The target is an (S)-ureidoglycine aminohydrolase cupin domain-containing protein from Actinomycetes, and the sequence studied may be a single domain of it. The binding site consists mostly of β-strands, with a few adjoining loop residues, and is faced by an 82-residue helical minibinder. All structures and binding effects described here come from prediction, and none has been measured.

Target sequence: MRKSQIDATEYEPFLEDGQQLGEVHWLRQSSGAEVVHLAGVWRISPEEAPESFEYPFETEETIHVLEGSVTIDVPGAEPLFLTEGDIASFTKGTVSTWTVQAPFRKFFVCS

Starting binder sequence: QPYTLVDVAADVDEVLPPSARRVFRQILVSRVMKMLKDVEGEEQLEAADRIISNLAREFELTDREEREIAAILRRYVRSQLQ

Predicted starting complex, target first:
């Protein structure tokens, strides 16, 4: 059983493609050969955010945008625009491109 | 040249199949940062081995994968002790 806050202050680096791409506050990190359960808040500042980045979904992932906005492009689909308050869900194996308008924060669950 | 956690992450990704990289990397980084906070000095080497042994079981790593990743983390820990 785990509890935290959307406004929590403990973050650690999110490392992707050989560099830091924002930070994560972890609520839960459970993993195994057959089961993954990750949850937390991901944030990225204007100083850290690239113009865009590729994000292949290695897990099912559901998000709730807490701050800022993002355009998510998936080949063969219309661009998806998300802003504060929006929720969305993505299927494992989806390859996407994210264009983030930082500062940006999302609550996420990966499984 | 300093050997950083970003370098560790990149080297570990090279050991793993592409489909396992992000989840393993993020959990490894979290456990290493907790170790650096909670454990001091050369005891970090044993703690690093324990982290990798546990992750090898959790992710069903091959013996080769476990050995290579353990070597990477020990290199990092030794670089921090200097």
């Amino acid at each position: 059983m785990r509890k935290s806050q959307i406004d929590a202050t403990e973050y650690e680096p999110f490392l992707e493609d050989g560099q830091q791409l924002g930070e994560v506050h972890w609520l839960r990190q459970s993993s195994g050969a057959e089961v993954v359960h990750l949850a937390g808040v991901w944030r990225i500042s204007p100083e850290e955010a690239p113009e865009s980045f590729e994000y292949p979904f290695e897990t099912e992932e559901t998000i709730h945008v807490l701050e800022g906005s993002v355009t998510i492009d998936v080949p063969g689909a219309e661009p998806l625009f998300l802003t504060e308050g929006d929720i969305a869900s993505f299927t494992k194996g989806t390859v996407s491109t994210w264009t983030v308008q930082a500062p940006f924060r999302k609550f996420f669950v990966c499984s | 040249q300093p050997y950083t956690l970003v370098d560790v992450a990149a080297d570990v990704d090279e050991v793993l199949p592409p489909s396992a990289r992000r989840v393993f990397r993020q959990i490894l980084v979290s456990r290493v940062m907790k170790m650096l906070k909670d454990v001091e000095g050369e005891e970090q080497l044993e703690a690093a081995d324990r982290i990798i042994s546990n992750l090898a079981r959790e992710f069903e790593l091959t013996d080769r994968e476990e050995r290579e990743i353990a070597a990477i983390l020990r290199r990092y820990v030794r670089s921090q002790l200097q």

Each candidate is made from the working design, the best one so far, and is compared with it. Substitutions always refer to binder residues.

## Position 22 to lysine

Arg22→Lys is predicted to weaken binding. In the starting design, this helix 2 arginine forms a salt bridge with target Glu16, hydrogen-bonds to the backbone of target Pro56, and lies against target Tyr55, Pro56 and Glu58. Its own backbone also bonds to that Glu58. The lysine candidate cannot be placed reliably on the target, so its contacts are unknown. Since lysine keeps the positive charge, the result suggests a need for arginine's flat guanidinium group, which can donate hydrogen bonds in several directions.

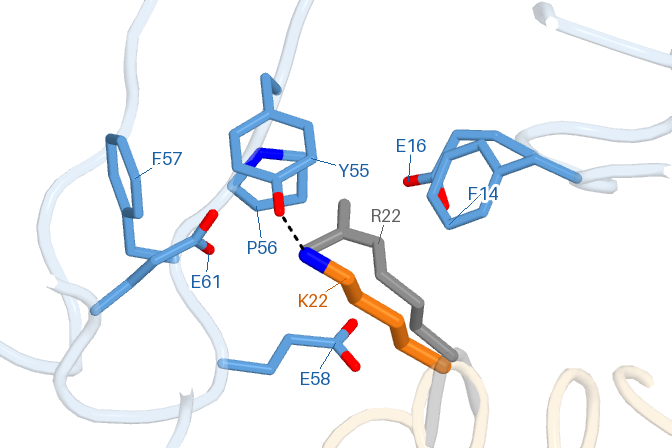
Arg22→Lys near target Glu16, Tyr55, Pro56 and Glu58, with the old side chain in gray, the new one in orange and target residues in blue. Each close-up shows one of several predicted models, with close polar atoms joined by dashes; a bond that most other predictions lack is treated as absent in the text.

## Positions 27 and 29

Ile27→Tyr + Val29→Leu gives a much poorer predicted binder. Both original residues make hydrophobic contacts from helix 2, Ile27 with target Leu38 and Val29 with target Leu15. No dependable model of the new complex emerges. Each replacement is larger, so crowding is plausible, although the two effects cannot be separated.

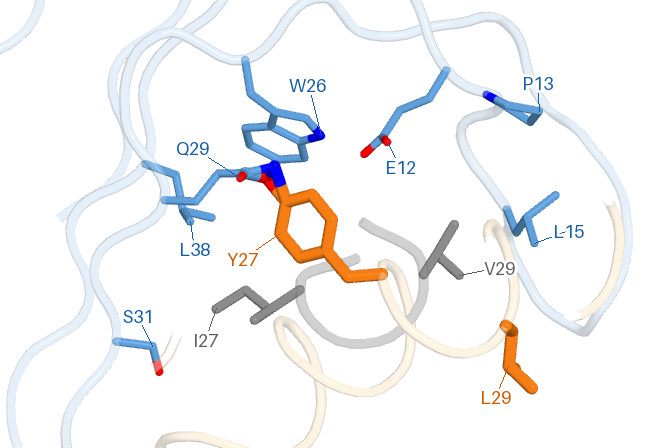
Ile27→Tyr + Val29→Leu, shown with target Leu15, Trp26, Gln29 and Leu38.

## Positions 20 and 58

With Ala20→Gln + Glu58→Gln, predicted binding is essentially unchanged. Loop position 20 stays at the margin, grazing target Ala33 instead of target Glu58. In helix 3, binder position 58 loses its hydrogen bond to target Ser31 but keeps its backbone bond with target Ala33, while binder Phe59 gains contact with target Gly32. The Ser31 bond may be dispensable, or its loss may be offset. The starting sequence remains the working design.

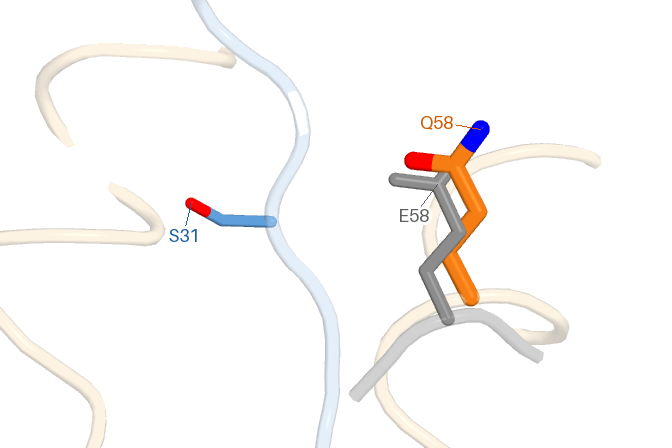
The binder's Glu58→Gln substitution beside target Ser31.

## Position 25 to alanine

The single substitution Arg25→Ala is predicted to weaken binding. From helix 2, Arg25 rests against target Leu15, hydrogen-bonds to its backbone and pairs with the negative charge of target Glu16. Alanine has neither the reach nor the polar groups to do the same, and the candidate's position on the target becomes uncertain. The arginine therefore appears to help anchor the helix to this strand.

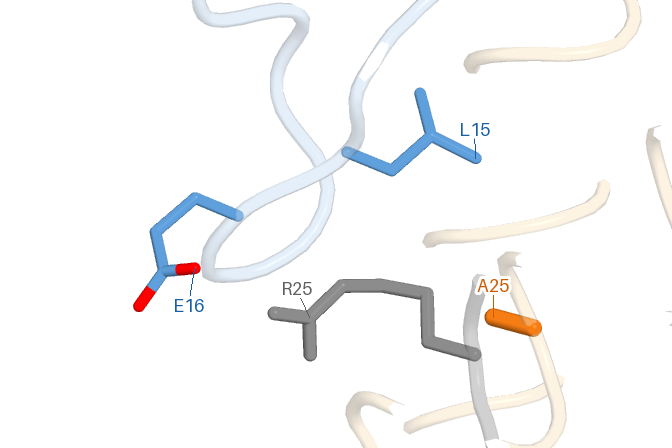
Arg25→Ala next to target Leu15 and Glu16.

## Positions 6 and 21

A large weakening of binding is predicted for Val6→Asn + Arg21→Asn. Val6, in helix 1, covers target Leu15 and Gly18, whereas Arg21, in helix 2, only brushes target Glu58. The prediction settles on no reliable arrangement for the candidate. Putting a polar amide against a leucine is a likely cost, but removing a positive charge near a glutamate could also contribute.

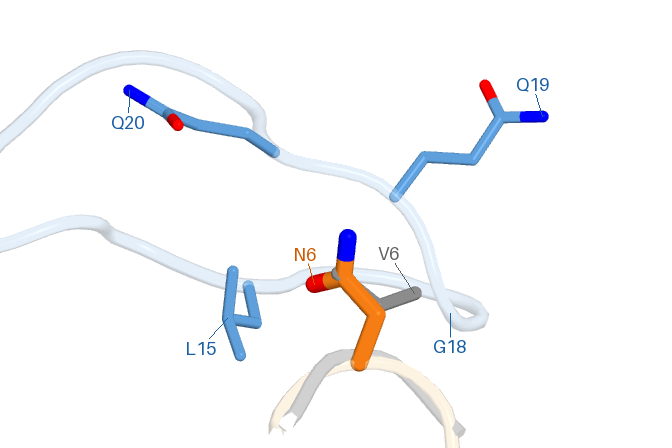
Val6→Asn with target Leu15, Gly18, Gln19 and Gln20.

## Position 22 to asparagine

Arg22→Asn makes a poorer predicted binder. Asparagine retains the backbone hydrogen bond and the packing with target Glu58, but the salt bridge to target Glu16 and the interactions with target Tyr55 and Pro56 disappear. A short, neutral side chain apparently cannot span these residues. Taken with the lysine result, this points to a need for both arginine's reach and its particular head group.

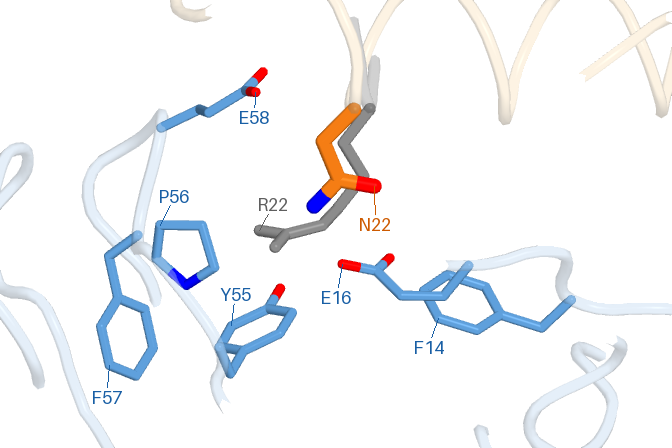
Arg22→Asn among target Glu16, Tyr55, Pro56 and Glu58.

## Positions 18 and 33

Pro18→Lys + Met33→Leu is predicted to strengthen binding, and the candidate becomes the working design. Loop position 18 has only glancing contact with target Glu58, before and after. In helix 2, Leu33 keeps methionine's contact with target Glu12 but no longer reaches target Pro13. Neither new residue adds a contact that explains the gain. Lysine may complement the nearby negative charge, and leucine has less flexibility to lose on binding than methionine, but neither is tested alone.

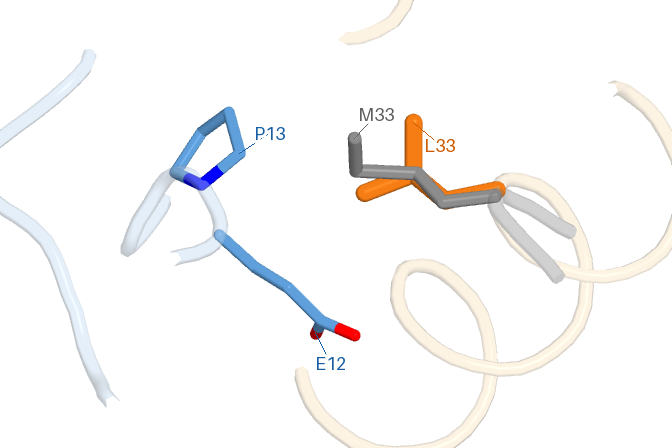
Met33→Leu beside target Glu12 and Pro13.

## Positions 6 and 27

Val6→His + Ile27→Trp is predicted to weaken binding severely. In the working design, Val6 sits against target Leu15 and Gly18, and Ile27 against target Ser31 and Leu38. With rings replacing both branched side chains, the complex cannot be modelled with confidence. Each position has now appeared in separate weakened candidates, which is consistent with a preference for compact aliphatic residues, though always with another substitution present.

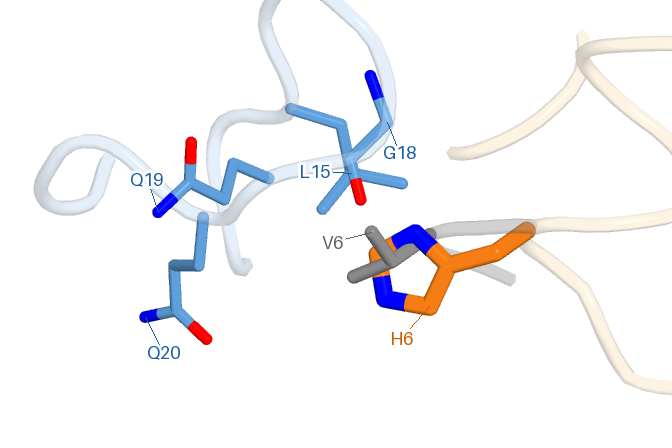
Val6→His near target Leu15, Gly18, Gln19 and Gln20.

## Position 23 to alanine

Val23→Ala yields a better predicted binder and is carried forward. The valine, in helix 2, contacts target Val36 and Leu38 and makes a backbone hydrogen bond to target Glu58. Alanine keeps only the Val36 contact. Elsewhere, binder Ile27 gains contact with target Gln29, and binder Arg25 loses its packing against target Glu16. A smaller side chain may let the helix settle more comfortably on the strands. Alanine also favors helices more than β-branched valine does.

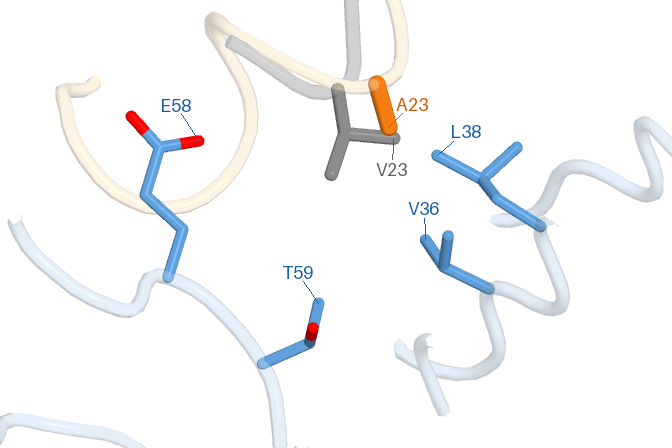
Val23→Ala facing target Val36, Leu38, Glu58 and Thr59.

## Positions 22 and 27

The pair Arg22→Tyr + Ile27→Tyr is a far poorer predicted binder. Arg22 supplies the salt bridge to target Glu16 and the bond to the target's Pro56 backbone, while Ile27 now nestles against target Gln29, Ser31 and Leu38. The candidate has no trustworthy modelled position. Tyrosine cannot form that salt bridge and may be too bulky at position 27. Because other replacements of Arg22 are unfavorable alone, this result says little about position 27 itself.

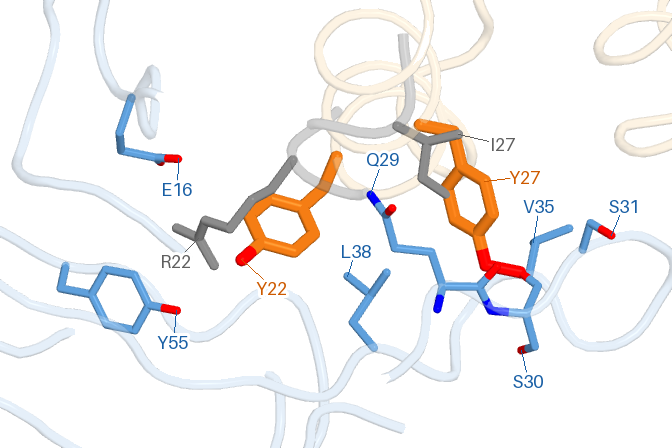
Arg22→Tyr + Ile27→Tyr with target Glu16, Gln29, Ser31, Leu38 and Tyr55.

## Positions 1 and 19

Stronger binding is predicted for Gln1→Gly + Ser19→Gly, and both substitutions enter the working design. Position 1, at the amino terminus, has no persistent target contact in either form, and loop position 19 continues merely to skim target Glu58. The differences appear in helix 2, where the backbone of Arg21 gains a hydrogen bond to target Glu58 and Arg25 again lies against target Glu16. Glycine's conformational freedom at position 19 may let the start of the helix adjust, though a contribution from position 1 cannot be excluded.

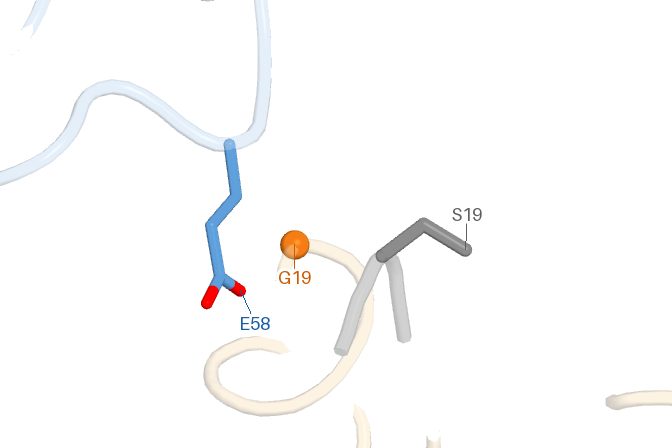
Ser19→Gly near target Glu58.

## Position 20 to asparagine

Ala20→Asn leaves predicted binding about the same and is not retained. Alanine lightly touches target Glu58, and asparagine adds only an equally faint contact with target Ala33. As with the earlier glutamine, the amide finds no steady hydrogen-bonding partner on the target, which suggests that this loop position tolerates such residues without benefiting from them.

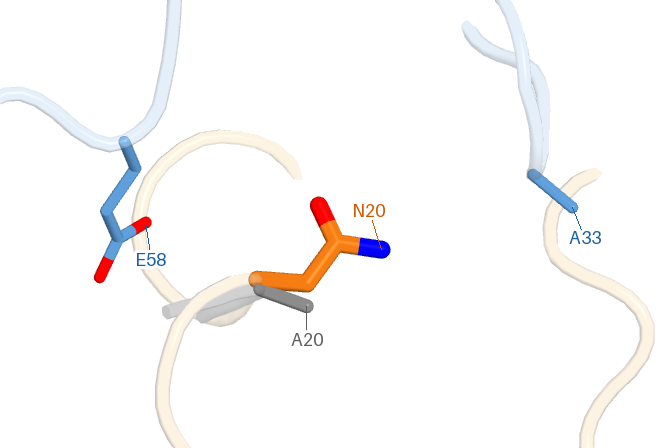
Ala20→Asn with target Ala33 and Glu58.

## Positions 9 and 20

Ala9→Phe + Ala20→Tyr is predicted to weaken binding greatly. Phe9, in helix 1, meets target Leu15 as alanine does, and Tyr20 remains marginal to target Glu58. Binder Arg22 gains contact with target Phe14, but binder Val6 loses target Leu15 and binder Arg25 loses its packing on target Glu16. The phenyl ring may displace its neighbors around Leu15, although the tyrosine could share responsibility.

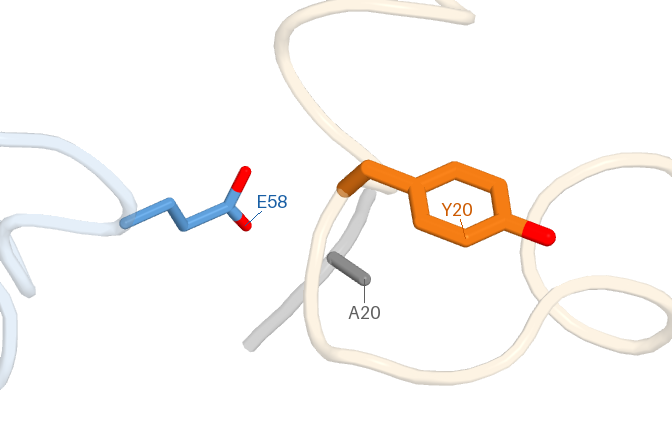
Ala20→Tyr beside target Glu58.

## Position 60 to asparagine

Glu60→Asn has no appreciable effect on predicted binding, so the working design stands. The glutamate, in a loop after helix 3, leans on target Ala33, whereas asparagine makes no lasting contact with the target. Neither this peripheral contact nor the negative charge seems to contribute much.

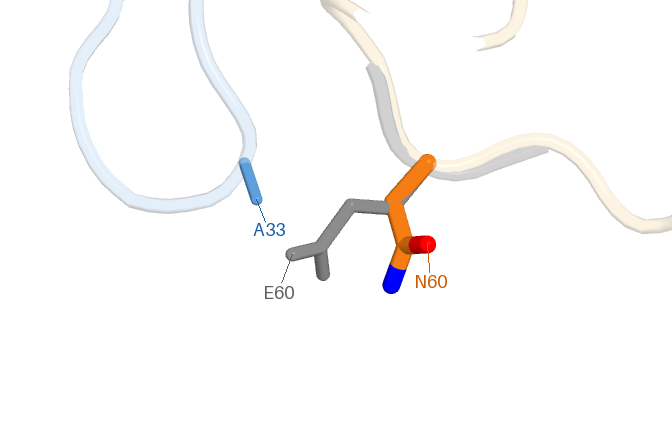
Glu60→Asn next to target Ala33.

## Position 23 to isoleucine

Ala23→Ile produces a much poorer predicted binder. Where alanine touches only target Val36, isoleucine also reaches target Leu38, Glu58 and Thr59 and restores the backbone hydrogen bond to that Glu58. More contact evidently need not mean a better fit. Alanine is preferred to both valine and isoleucine, which suggests that a branched side chain here props the helix away from its best position or strains it.

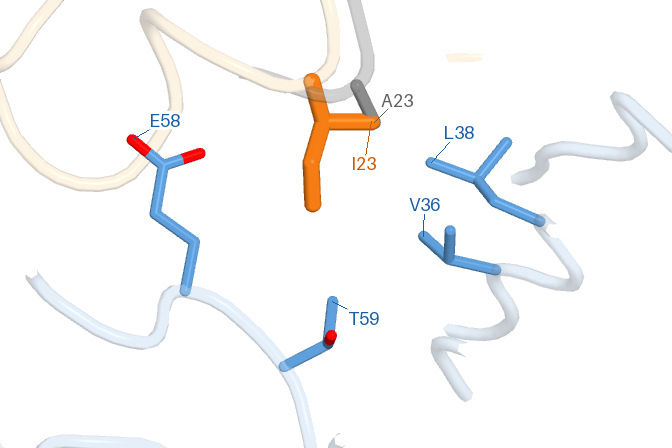
Ala23→Ile among target Val36, Leu38, Glu58 and Thr59.

## Positions 5 and 60

Leu5→Met + Glu60→Phe is predicted to weaken binding. Position 5, in helix 1, stays at the fringe of target Leu15. Phe60 keeps the contact with target Ala33 and extends to target Glu34, but binder Glu58 loses its backbone bond with target Ala33, and binder Leu33 loses contact with target Glu12. Since asparagine is tolerated at position 60, ring bulk is a likelier problem than lost charge, though the methionine may also matter.

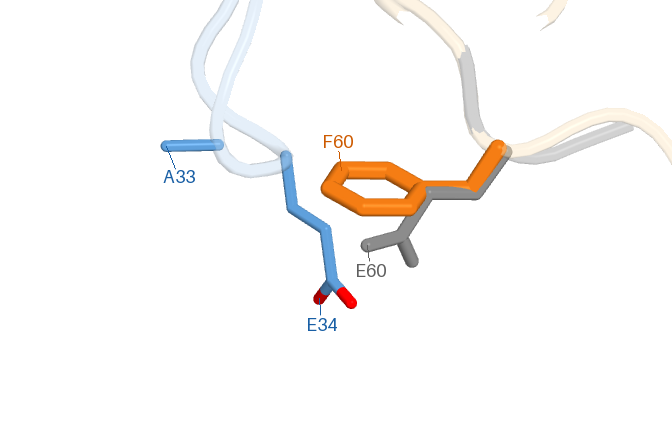
Glu60→Phe with target Ala33 and Glu34.

## The resulting design and its interface

The best design overall carries Gln1→Gly + Pro18→Lys + Ser19→Gly + Val23→Ala + Met33→Leu. It is a far better predicted binder than the starting design, and its interface is modelled with confidence.

Final binder sequence: GPYTLVDVAADVDEVLPKGARRAFRQILVSRVLKMLKDVEGEEQLEAADRIISNLAREFELTDREEREIAAILRRYVRSQLQ

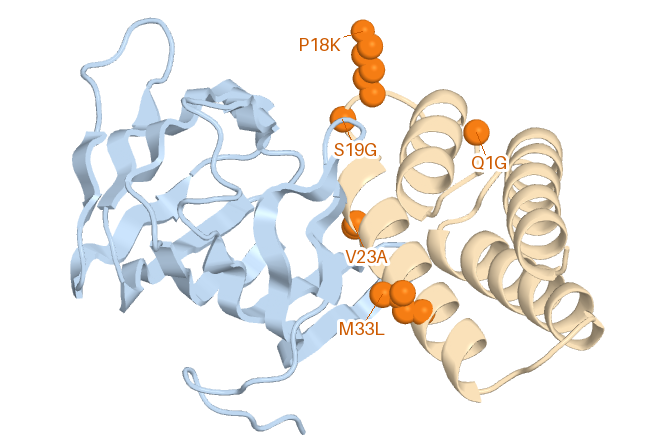
The whole final complex, with the target in pale blue, the binder in pale orange and the side chains that differ from the start as orange spheres.

Helix 2 carries most of the interface. The predictions favor arginine at binder positions 22 and 25, where both form salt bridges with target Glu16 and bond to the target backbone. Arg22 also hydrogen-bonds to target Tyr55 in the final model. Binder Gln26 contacts target Phe14 and Trp26 and bonds to the target's Leu15 backbone, while binder Ser30 bonds to target Glu12 and Gln29, but neither is varied, so their importance is untested.

At the hydrophobic contacts, the predictions favor compact side chains. The clearest case is alanine at binder position 23, opposite target Val36. Paired substitutions give more tentative support to binder Val6, Ala9 and Val29 around target Leu15, and to binder Ile27 against target Leu38. Lys18 with Leu33, and Gly1 with Gly19, are favored as pairs, while positions 20, 58 and 60 accept amide side chains with little predicted change.

On this evidence, a design should avoid replacing either anchoring arginine, enlarging position 23 or adding aromatic bulk along the interface, even where a larger residue would touch more of the target.